# A helical minibinder against a Bacillaceae competence protein

The target is a competence protein from the Bacillaceae, possibly just one domain of it. The site is made largely of loops, with strand and helix residues alongside. All the structures and binding outcomes here come from computation, and none has been measured.

Target sequence: MTTPILLSYEINRNTMALLPAFHTDYDTIVLESDHTYYVKETSQKMIEKACIEGGSTYKGRGEAVSTLINVHSKIPIPIDPTDHLYIFPTHSPTSMVCVWIFYHHITTFKPLPNSSNKTLITFTNAEQHTLDVSYPTFEKQMQRTSYCIVRLTHRPFERRRRLQVVE

Starting binder: GESDEARLARVTEEIQRQFLANPRLRAWYDEAFASGDDSPAVRAAREEVIAVLEKRIGQLLEWEREADADAAN

Here is the predicted structure of the unmutated complex.
């Protein structure tokens, strides 16, 4: 039985990663918790579509995050904070080898022995994948995304409210 | 500024650079092109590499064209 190729794909809470495909018939390999999809649509188009459905453009979200956390390349993207859909790229989004990682699906990541340019990651479904990105770069992207989440969902201080006292 | 011809040349060079800088993609290229073998299987492998490169070049050109349109508006 041949695995079908999808014309398009909708990012959802089970999406764990969008991998570039080097294939004539499809552009993206999508890792979900229970399934792998081969999709003609590029990861960039999927992300742009998901961003719009979540209420603003990919570019607008990127500009906001860039300003908020002072980052100017490989910018994390909050697709839908209320559904915990935060993603980050492993490389420039224009790179052939760019992988988009869904932050909340990473349980562990560690250096691969004898390979300075690879990182071993474990997803929430316990599957392991080796990525062509150095551990320091991957760790930095995890840290940036974590900071992005904090800045978008957490207030460092709660203001003391003046209460009216009823006499 | 940049002509369509100049942009195509620049984007083509960038995609080729990225392809050859990645060890896995470089090995794929070398297997397809370094041999003097001209079998149908080797020719098909070369065509696949070329098709992937051309697709990626087109995608980067589209990305840049869209970015230019956004900046102009």
């Amino acid at each position: 039985m041949t695995t079908p190729i999808l014309l398009s794909y909708e990012i959802n809470r089970n999406t764990m990663a969008l991998l570039p495909a080097f294939h004539t018939d499809y552009d993206t390999i999508v890792l979900e918790s229970d399934h792998t999809y081969y999709v003609k649509e590029t990861s960039q188009k999927m992300i742009e579509k998901a961003c719009i459905e979540g209420g603003s453009t990919y570019k607008g979200r990127g500009e906001a995050v860039s300003t908020l956390i002072n980052v100017h390349s490989k910018i994390p993207i909050p697709i839908d904070p209320t559904d915990h859909l935060y993603i980050f790229p492993t490389h420039s989004p224009t790179s052939m080898v760019c992988v988009w990682i869904f932050y909340h699906h990473i349980t562990t990541f560690k250096p691969l022995p004898n390979s300075s340019n690879k990182t071993l990651i474990t997803f929430t479904n316990a599957e392991q994948h080796t990525l062509d990105v150095s551990y320091p770069t991957f760790e930095k992207q995890m840290q940036r995304t974590s900071y992005c989440i904090v800045r978008l969902t957490h207030r460092p201080f709660e203001r003391r409210r003046r209460l009216q006292v009823v006499e | 500024g940049e002509s369509d011809e100049a942009r195509l040349a620049r984007v083509t060079e960038e995609i080729q650079r990225q392809f050859l800088a990645n060890p896995r993609l470089r090995a794929w290229y070398d297997e397809a092109f370094a041999s003097g073998d001209d079998s149908p299987a080797v020719r098909a492998a070369r065509e696949e590499v070329i098709a992937v490169l051309e697709k990626r070049i087109g995608q980067l050109l589209e990305w840049e064209r869209e970015a230019d349109a956004d900046a102009a508006n």

On the target, one loop runs from A21 to Y26, with D27 just beyond it on a strand, and another runs from P93 to V97. Nearby helices contribute Q44, K45, E48 and K59. The binder has 73 residues and three helices, the third making the most extensive contact.

Each mutant is built on the reference, meaning the best design up to that point, and is judged against it.

## Helix 3 and the target's charges

A71D falls near the end of binder helix 3, where the alanine only grazes the target's K59. The change is predicted to be advantageous, and this mutant becomes the reference. D71 forms a salt bridge with that lysine, a plausible source of the gain. Distant contacts shift too, with binder Q18 picking up a hydrogen bond to the backbone of the target's T94, so the cause may not be purely local.

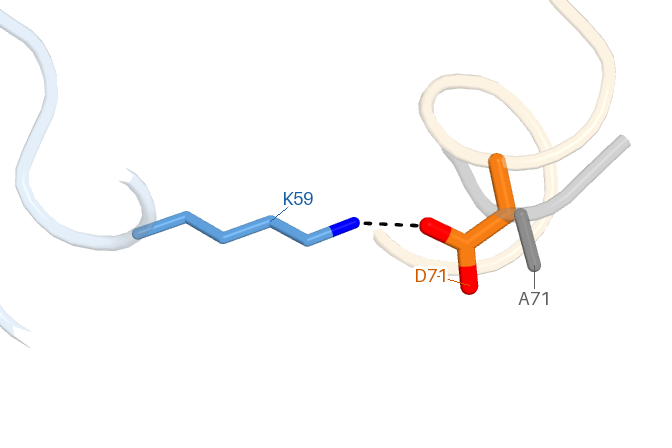
A71D beside the target's K59, with the old side chain in gray, the new one in orange and target residues in blue. Dashes in these pictures mark polar contacts in a single prediction; a bond that most other predictions lack is treated as absent in the text.

W28S+K55R alters two helices at once. W28, in helix 2, rests against the target's F22. K55, in helix 3, hydrogen-bonds to the backbone of the target's H23 and T24 and pairs with its D27. Computed binding goes down sharply, and the mutant cannot be placed reliably on the target. Serine gives up a large aromatic surface, and arginine keeps the charge but reshapes the tip. Either could be responsible.

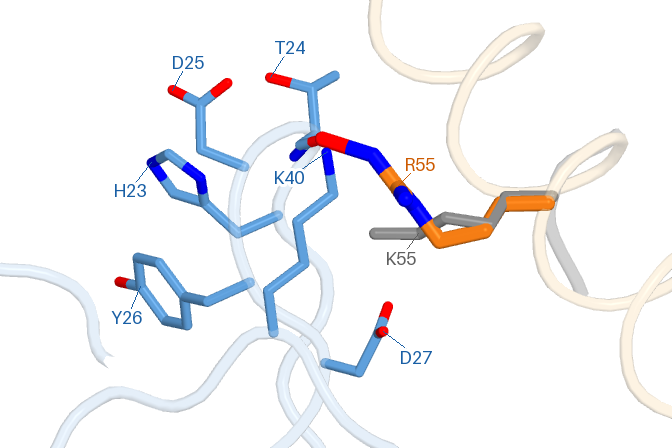
K55R with target residues H23 through D27 and K40.

K55E changes that lysine alone, with its backbone hydrogen bonds and its salt bridge to D27. It is predicted to be severely damaging. Again no dependable binding mode emerges. A carboxylate cannot donate hydrogen bonds to backbone carbonyls, and it would probably be repelled by D27.

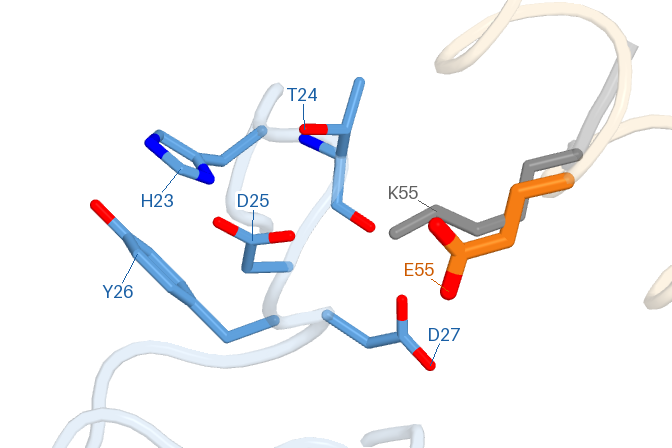
K55E laid onto the earlier design's pose, with target residues H23 through D27.

## Around the target's F22, T94 and M96

R56K replaces a helix 3 arginine that lies against the target's M96 and hydrogen-bonds to the backbone of T94. Computed binding goes up, and K56 is carried forward. The lysine keeps the M96 contact, adds one with F22, and bonds to the backbone of A21 instead. I infer that its slimmer chain fits better between the two nonpolar residues while still delivering a donor. Some contacts lapse in the process, including those of binder I15 with M96 and binder Q18 with T94.

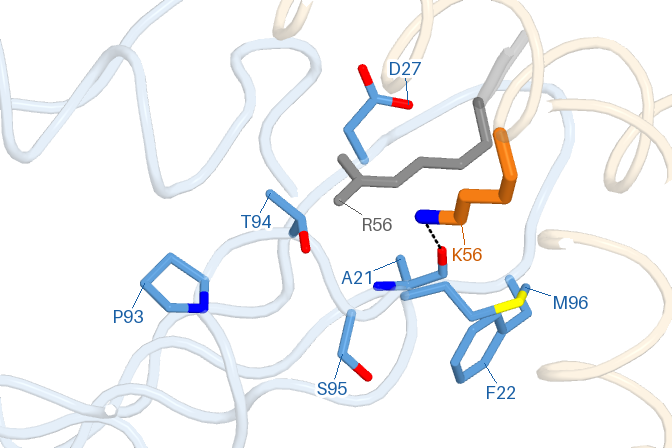
R56K among the target's A21, F22, D27 and P93 through M96.

L25V shortens a helix 2 leucine that leans on the target's F22. This is predicted to diminish binding greatly. Valine still reaches F22, so the contacts alone do not account for the drop. Its β-branched shape may fill the space less well, and it is less comfortable in a helix.

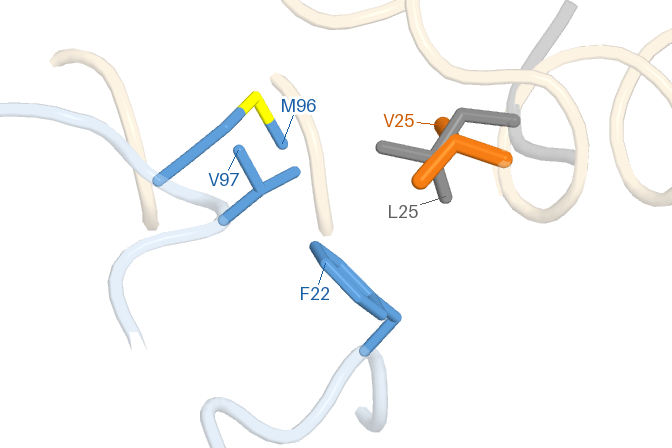
L25V facing the target's F22, M96 and V97.

I15V+W63Y combines a change in helix 1, where I15 now only brushes the target's M96, with one in helix 3, where W63 lies on its T94. Together they are predicted to boost binding, and both enter the reference. V15 settles against M96, Y63 spreads across the target's Q44, P93 and T94, and binder Q18 regains its bond to the T94 backbone. The smaller side chains may let the binder seat more snugly, but I cannot divide the credit between them.

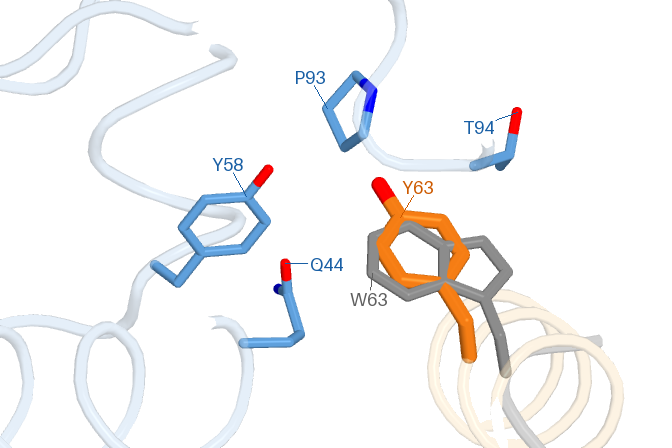
W63Y with the target's Q44, Y58, P93 and T94.

Y63R exchanges the ring covering Q44, P93 and T94 for a flexible, charged chain. The change is predicted to be damaging, so tyrosine stays. Arginine still meets Q44 and T94 and now hydrogen-bonds to the P93 backbone, but it no longer lies against the proline. Binder Q18 also loses its bond to T94. An aromatic face probably suits this patch better than an extra polar link does.

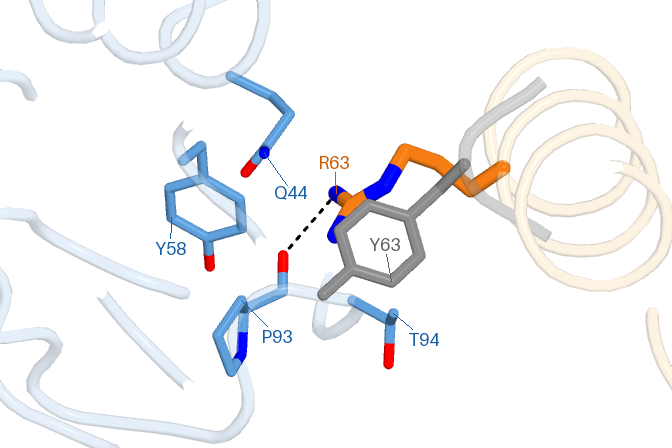
Y63R with the target's Q44, Y58, P93 and T94.

## The margins of the interface

E48Q removes a charge from binder helix 3, at a glutamate that scarcely reaches the target's T24. It is predicted to be tolerated, with no clear gain, and the reference keeps E48. Glutamine makes firmer contact with T24, but that seems to count for little at this edge.

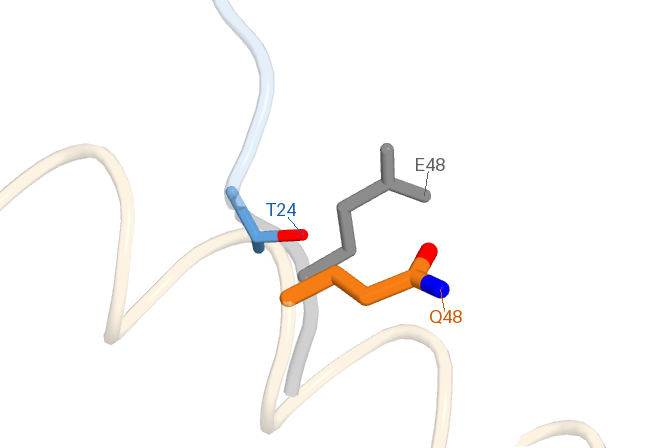
The binder's E48Q next to the target's T24.

D71A restores the original alanine in place of an aspartate that pairs with the target's K59 and also sits near its E63. Computed binding is essentially unchanged, and D71 is retained. The alanine has no lasting contact with the target, so the salt bridge looks dispensable here, despite the earlier gain. Repulsion from E63 may offset it, or it may matter less now that other positions have changed.

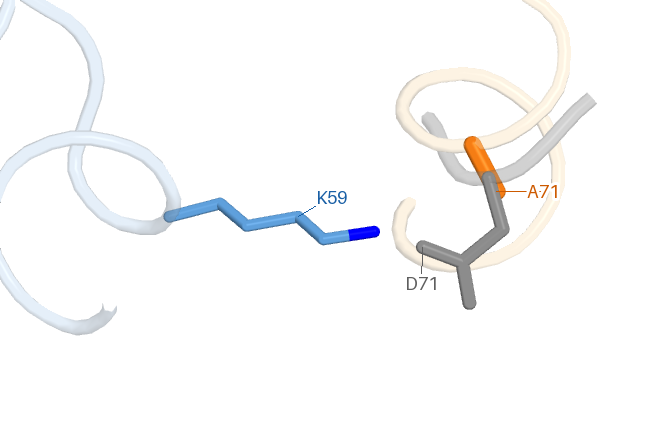
D71A beside the target's K59.

## Nonpolar contacts with the two loops

L60T puts a short polar residue in helix 3, where leucine presses on the target's T94. Computed binding goes down steeply. Threonine does not stay in touch with the target, and other contacts go with it: binder V15 leaves M96, Q18 loses its T94 bond and K56 leaves F22. The leucine appears to act as a support that seats the surrounding interface.

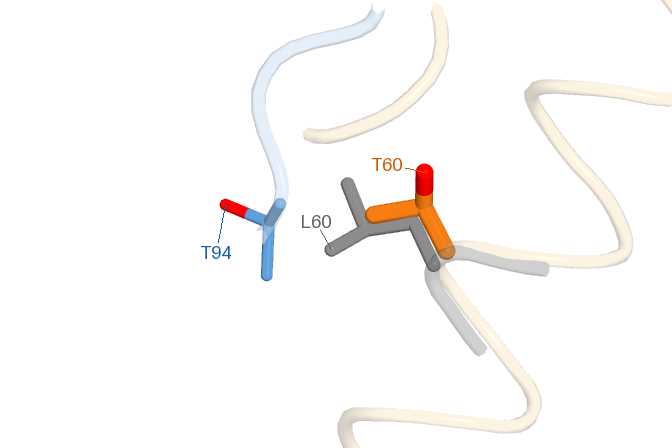
L60T opposite the target's T94.

V52T swaps a methyl for a hydroxyl on a helix 3 valine that touches the target's F22 and H23. It is predicted to diminish binding. T52 keeps F22 but lets go of H23. Because the two side chains have nearly the same shape, the likely cost is placing a polar group against these rings with no hydrogen bond to the target in return.

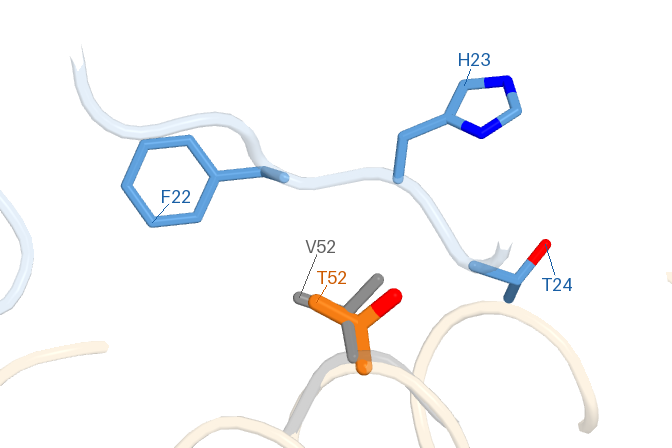
V52T with the target's F22, H23 and T24.

L25M puts a longer, unbranched chain in place of the helix 2 leucine that rests on the target's F22. This is predicted to be damaging, though less so than valine was. Methionine also maintains the F22 contact, which again leaves the result unexplained by contacts. Taken together, the variants suggest that leucine's particular shape matters as well as its hydrophobicity.

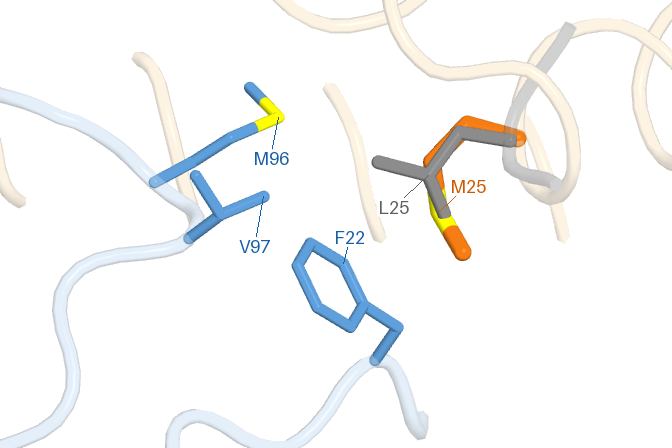
L25M facing the target's F22, M96 and V97.

## The loop backbones and the target's D27

Q18N removes one methylene from a helix 1 glutamine that hydrogen-bonds to the backbone of the target's T94 and M96 and lies along M96. A large fall in computed binding follows. Asparagine makes neither bond and only skims M96, while binder V15 and Y63 lose their contacts with M96 and P93, respectively. The amide is the same, so the problem is most likely reach.

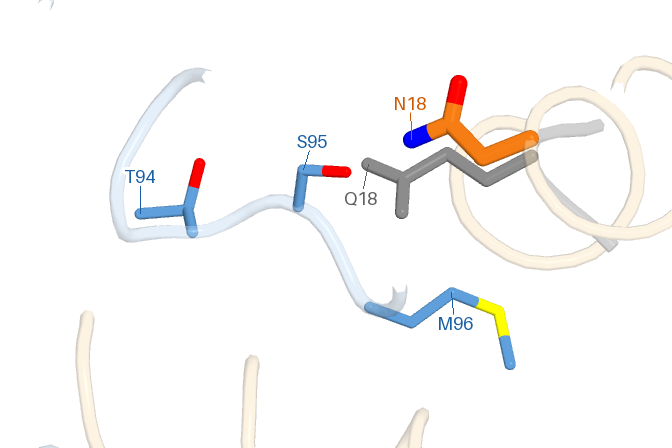
Q18N beside the target's T94, S95 and M96.

K55F places an aromatic ring where lysine bonds to the target's H23 and T24 backbone and both lies against and pairs with D27. It is predicted to be highly damaging. The modelled complex has no trustworthy arrangement to inspect. Phenylalanine offers neither charge nor donor, so it would presumably leave these polar groups without a partner.

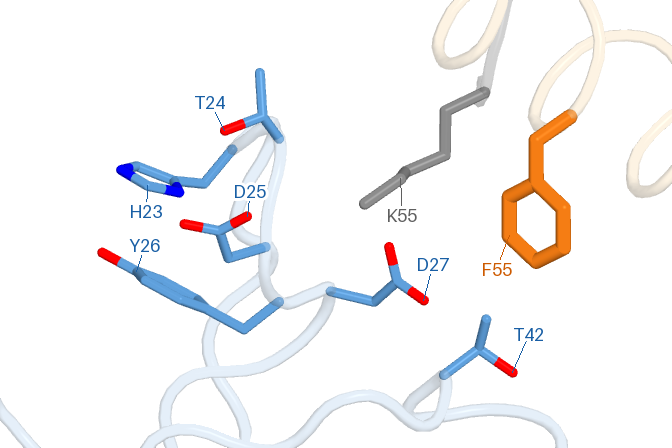
K55F with target residues H23 through D27 and T42.

K55Y+D71E changes the same lysine, bound to H23, T24 and D27, along with the aspartate that pairs with the target's K59. The combination is predicted to diminish binding substantially. Y55 lies against T24 and D27 and hydrogen-bonds to the target's D27 and K40, but the backbone bonds and salt bridge are gone. E71 makes only glancing contact with K59. I suspect position 55, since the other replacements there fared badly and D71A was tolerated, although this mutant does not separate the two changes.

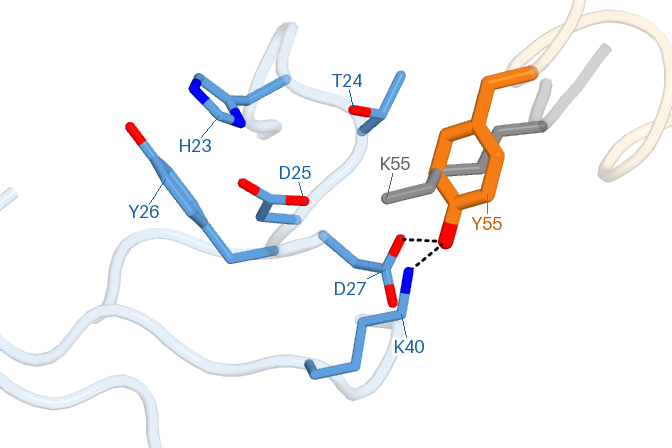
K55Y with target residues H23 through D27 and K40.

Q59R replaces a binder helix 3 glutamine that hydrogen-bonds to the target's D27 and touches its T42. Computed binding goes down. Arginine does form a salt bridge with D27 and keeps the T42 contact, but binder Q18 loses its T94 bond and Y63 comes off P93. D27 already has a positive partner in binder K55, so a second, bulkier one may add little while nudging the binder out of register.

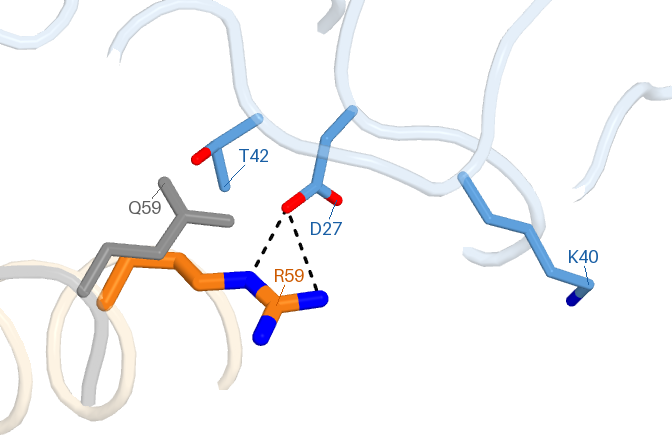
The binder's Q59R with the target's D27, K40 and T42.

Q18Y substitutes a phenol for the helix 1 amide that bonds to the target's T94 and M96 backbone. This change is predicted to be very damaging. No well-defined placement is found for the mutant. A rigid ring probably cannot reproduce glutamine's bonding geometry, and with asparagine also faring poorly, the position appears to need both the amide and its full length.

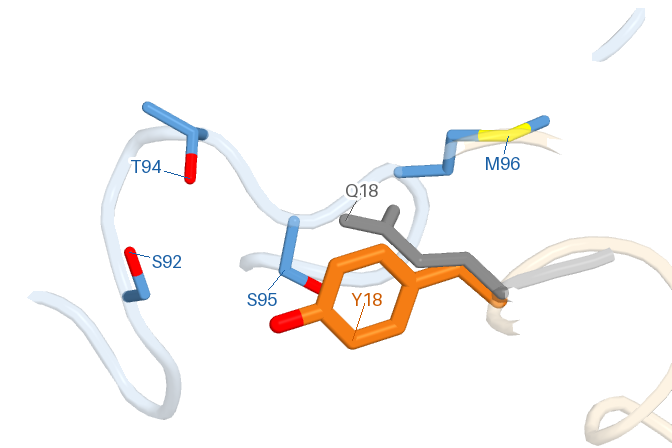
Q18Y beside the target's S92, T94, S95 and M96.

K56I makes a purely nonpolar residue of the helix 3 lysine that sits against the target's F22 and M96 and bonds to its A21 backbone. Computed binding goes down by a wide margin. Isoleucine keeps both nonpolar contacts but cannot make the hydrogen bond, and the Q18 bond to T94 and the Y63 contact with P93 also disappear. Arginine and lysine each reached a backbone group from here, which suggests that a long chain ending in a donor is needed.

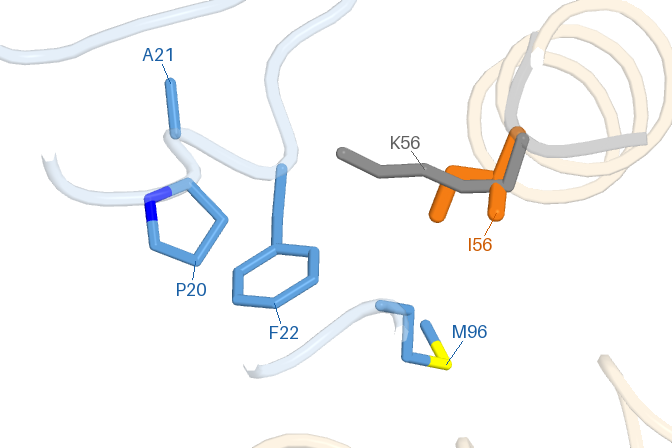
K56I among the target's P20, A21, F22 and M96.

## The interface as a whole

The best design of the run carries I15V+R56K+W63Y+A71D. It is predicted to bind far better than the starting design, and its interface is modelled with confidence.

Final binder: GESDEARLARVTEEVQRQFLANPRLRAWYDEAFASGDDSPAVRAAREEVIAVLEKKIGQLLEYEREADADDAN

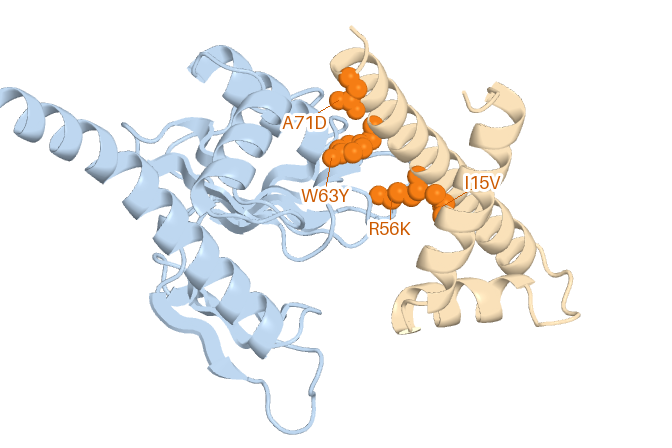
The whole final complex, with the target in pale blue, the binder in pale orange and the side chains that differ from the start as orange spheres.

The predictions favor a binder that covers the target's F22, M96 and T94 with closely fitted nonpolar side chains. That means leucine at binder positions 25 and 60 and valine at 52, with V15 and F19 against M96. An aromatic residue suits position 63, where tyrosine spans the target's Q44, P93 and T94.

They also favor long polar side chains that reach the loop backbones. Binder Q18 serves T94 and M96, K56 serves A21, and K55 serves H23 and T24 while pairing with D27. Next to it, binder position 59 does better as glutamine than as arginine. At the margins, the charges at binder positions 48 and 71 appear optional, and the salt bridges from binder R24 to the target's D132 and from E62 and E66 to its K45 remain untested.

The things to avoid, by these predictions, are acidic or aromatic residues at 55, a shorter or bulkier residue at 18, loss of the donor at 56, threonine at 52 or 60, and even conservative substitutes for L25. A new salt bridge or hydrogen bond is no assurance of better computed binding when it comes at the expense of the fit against the two loops.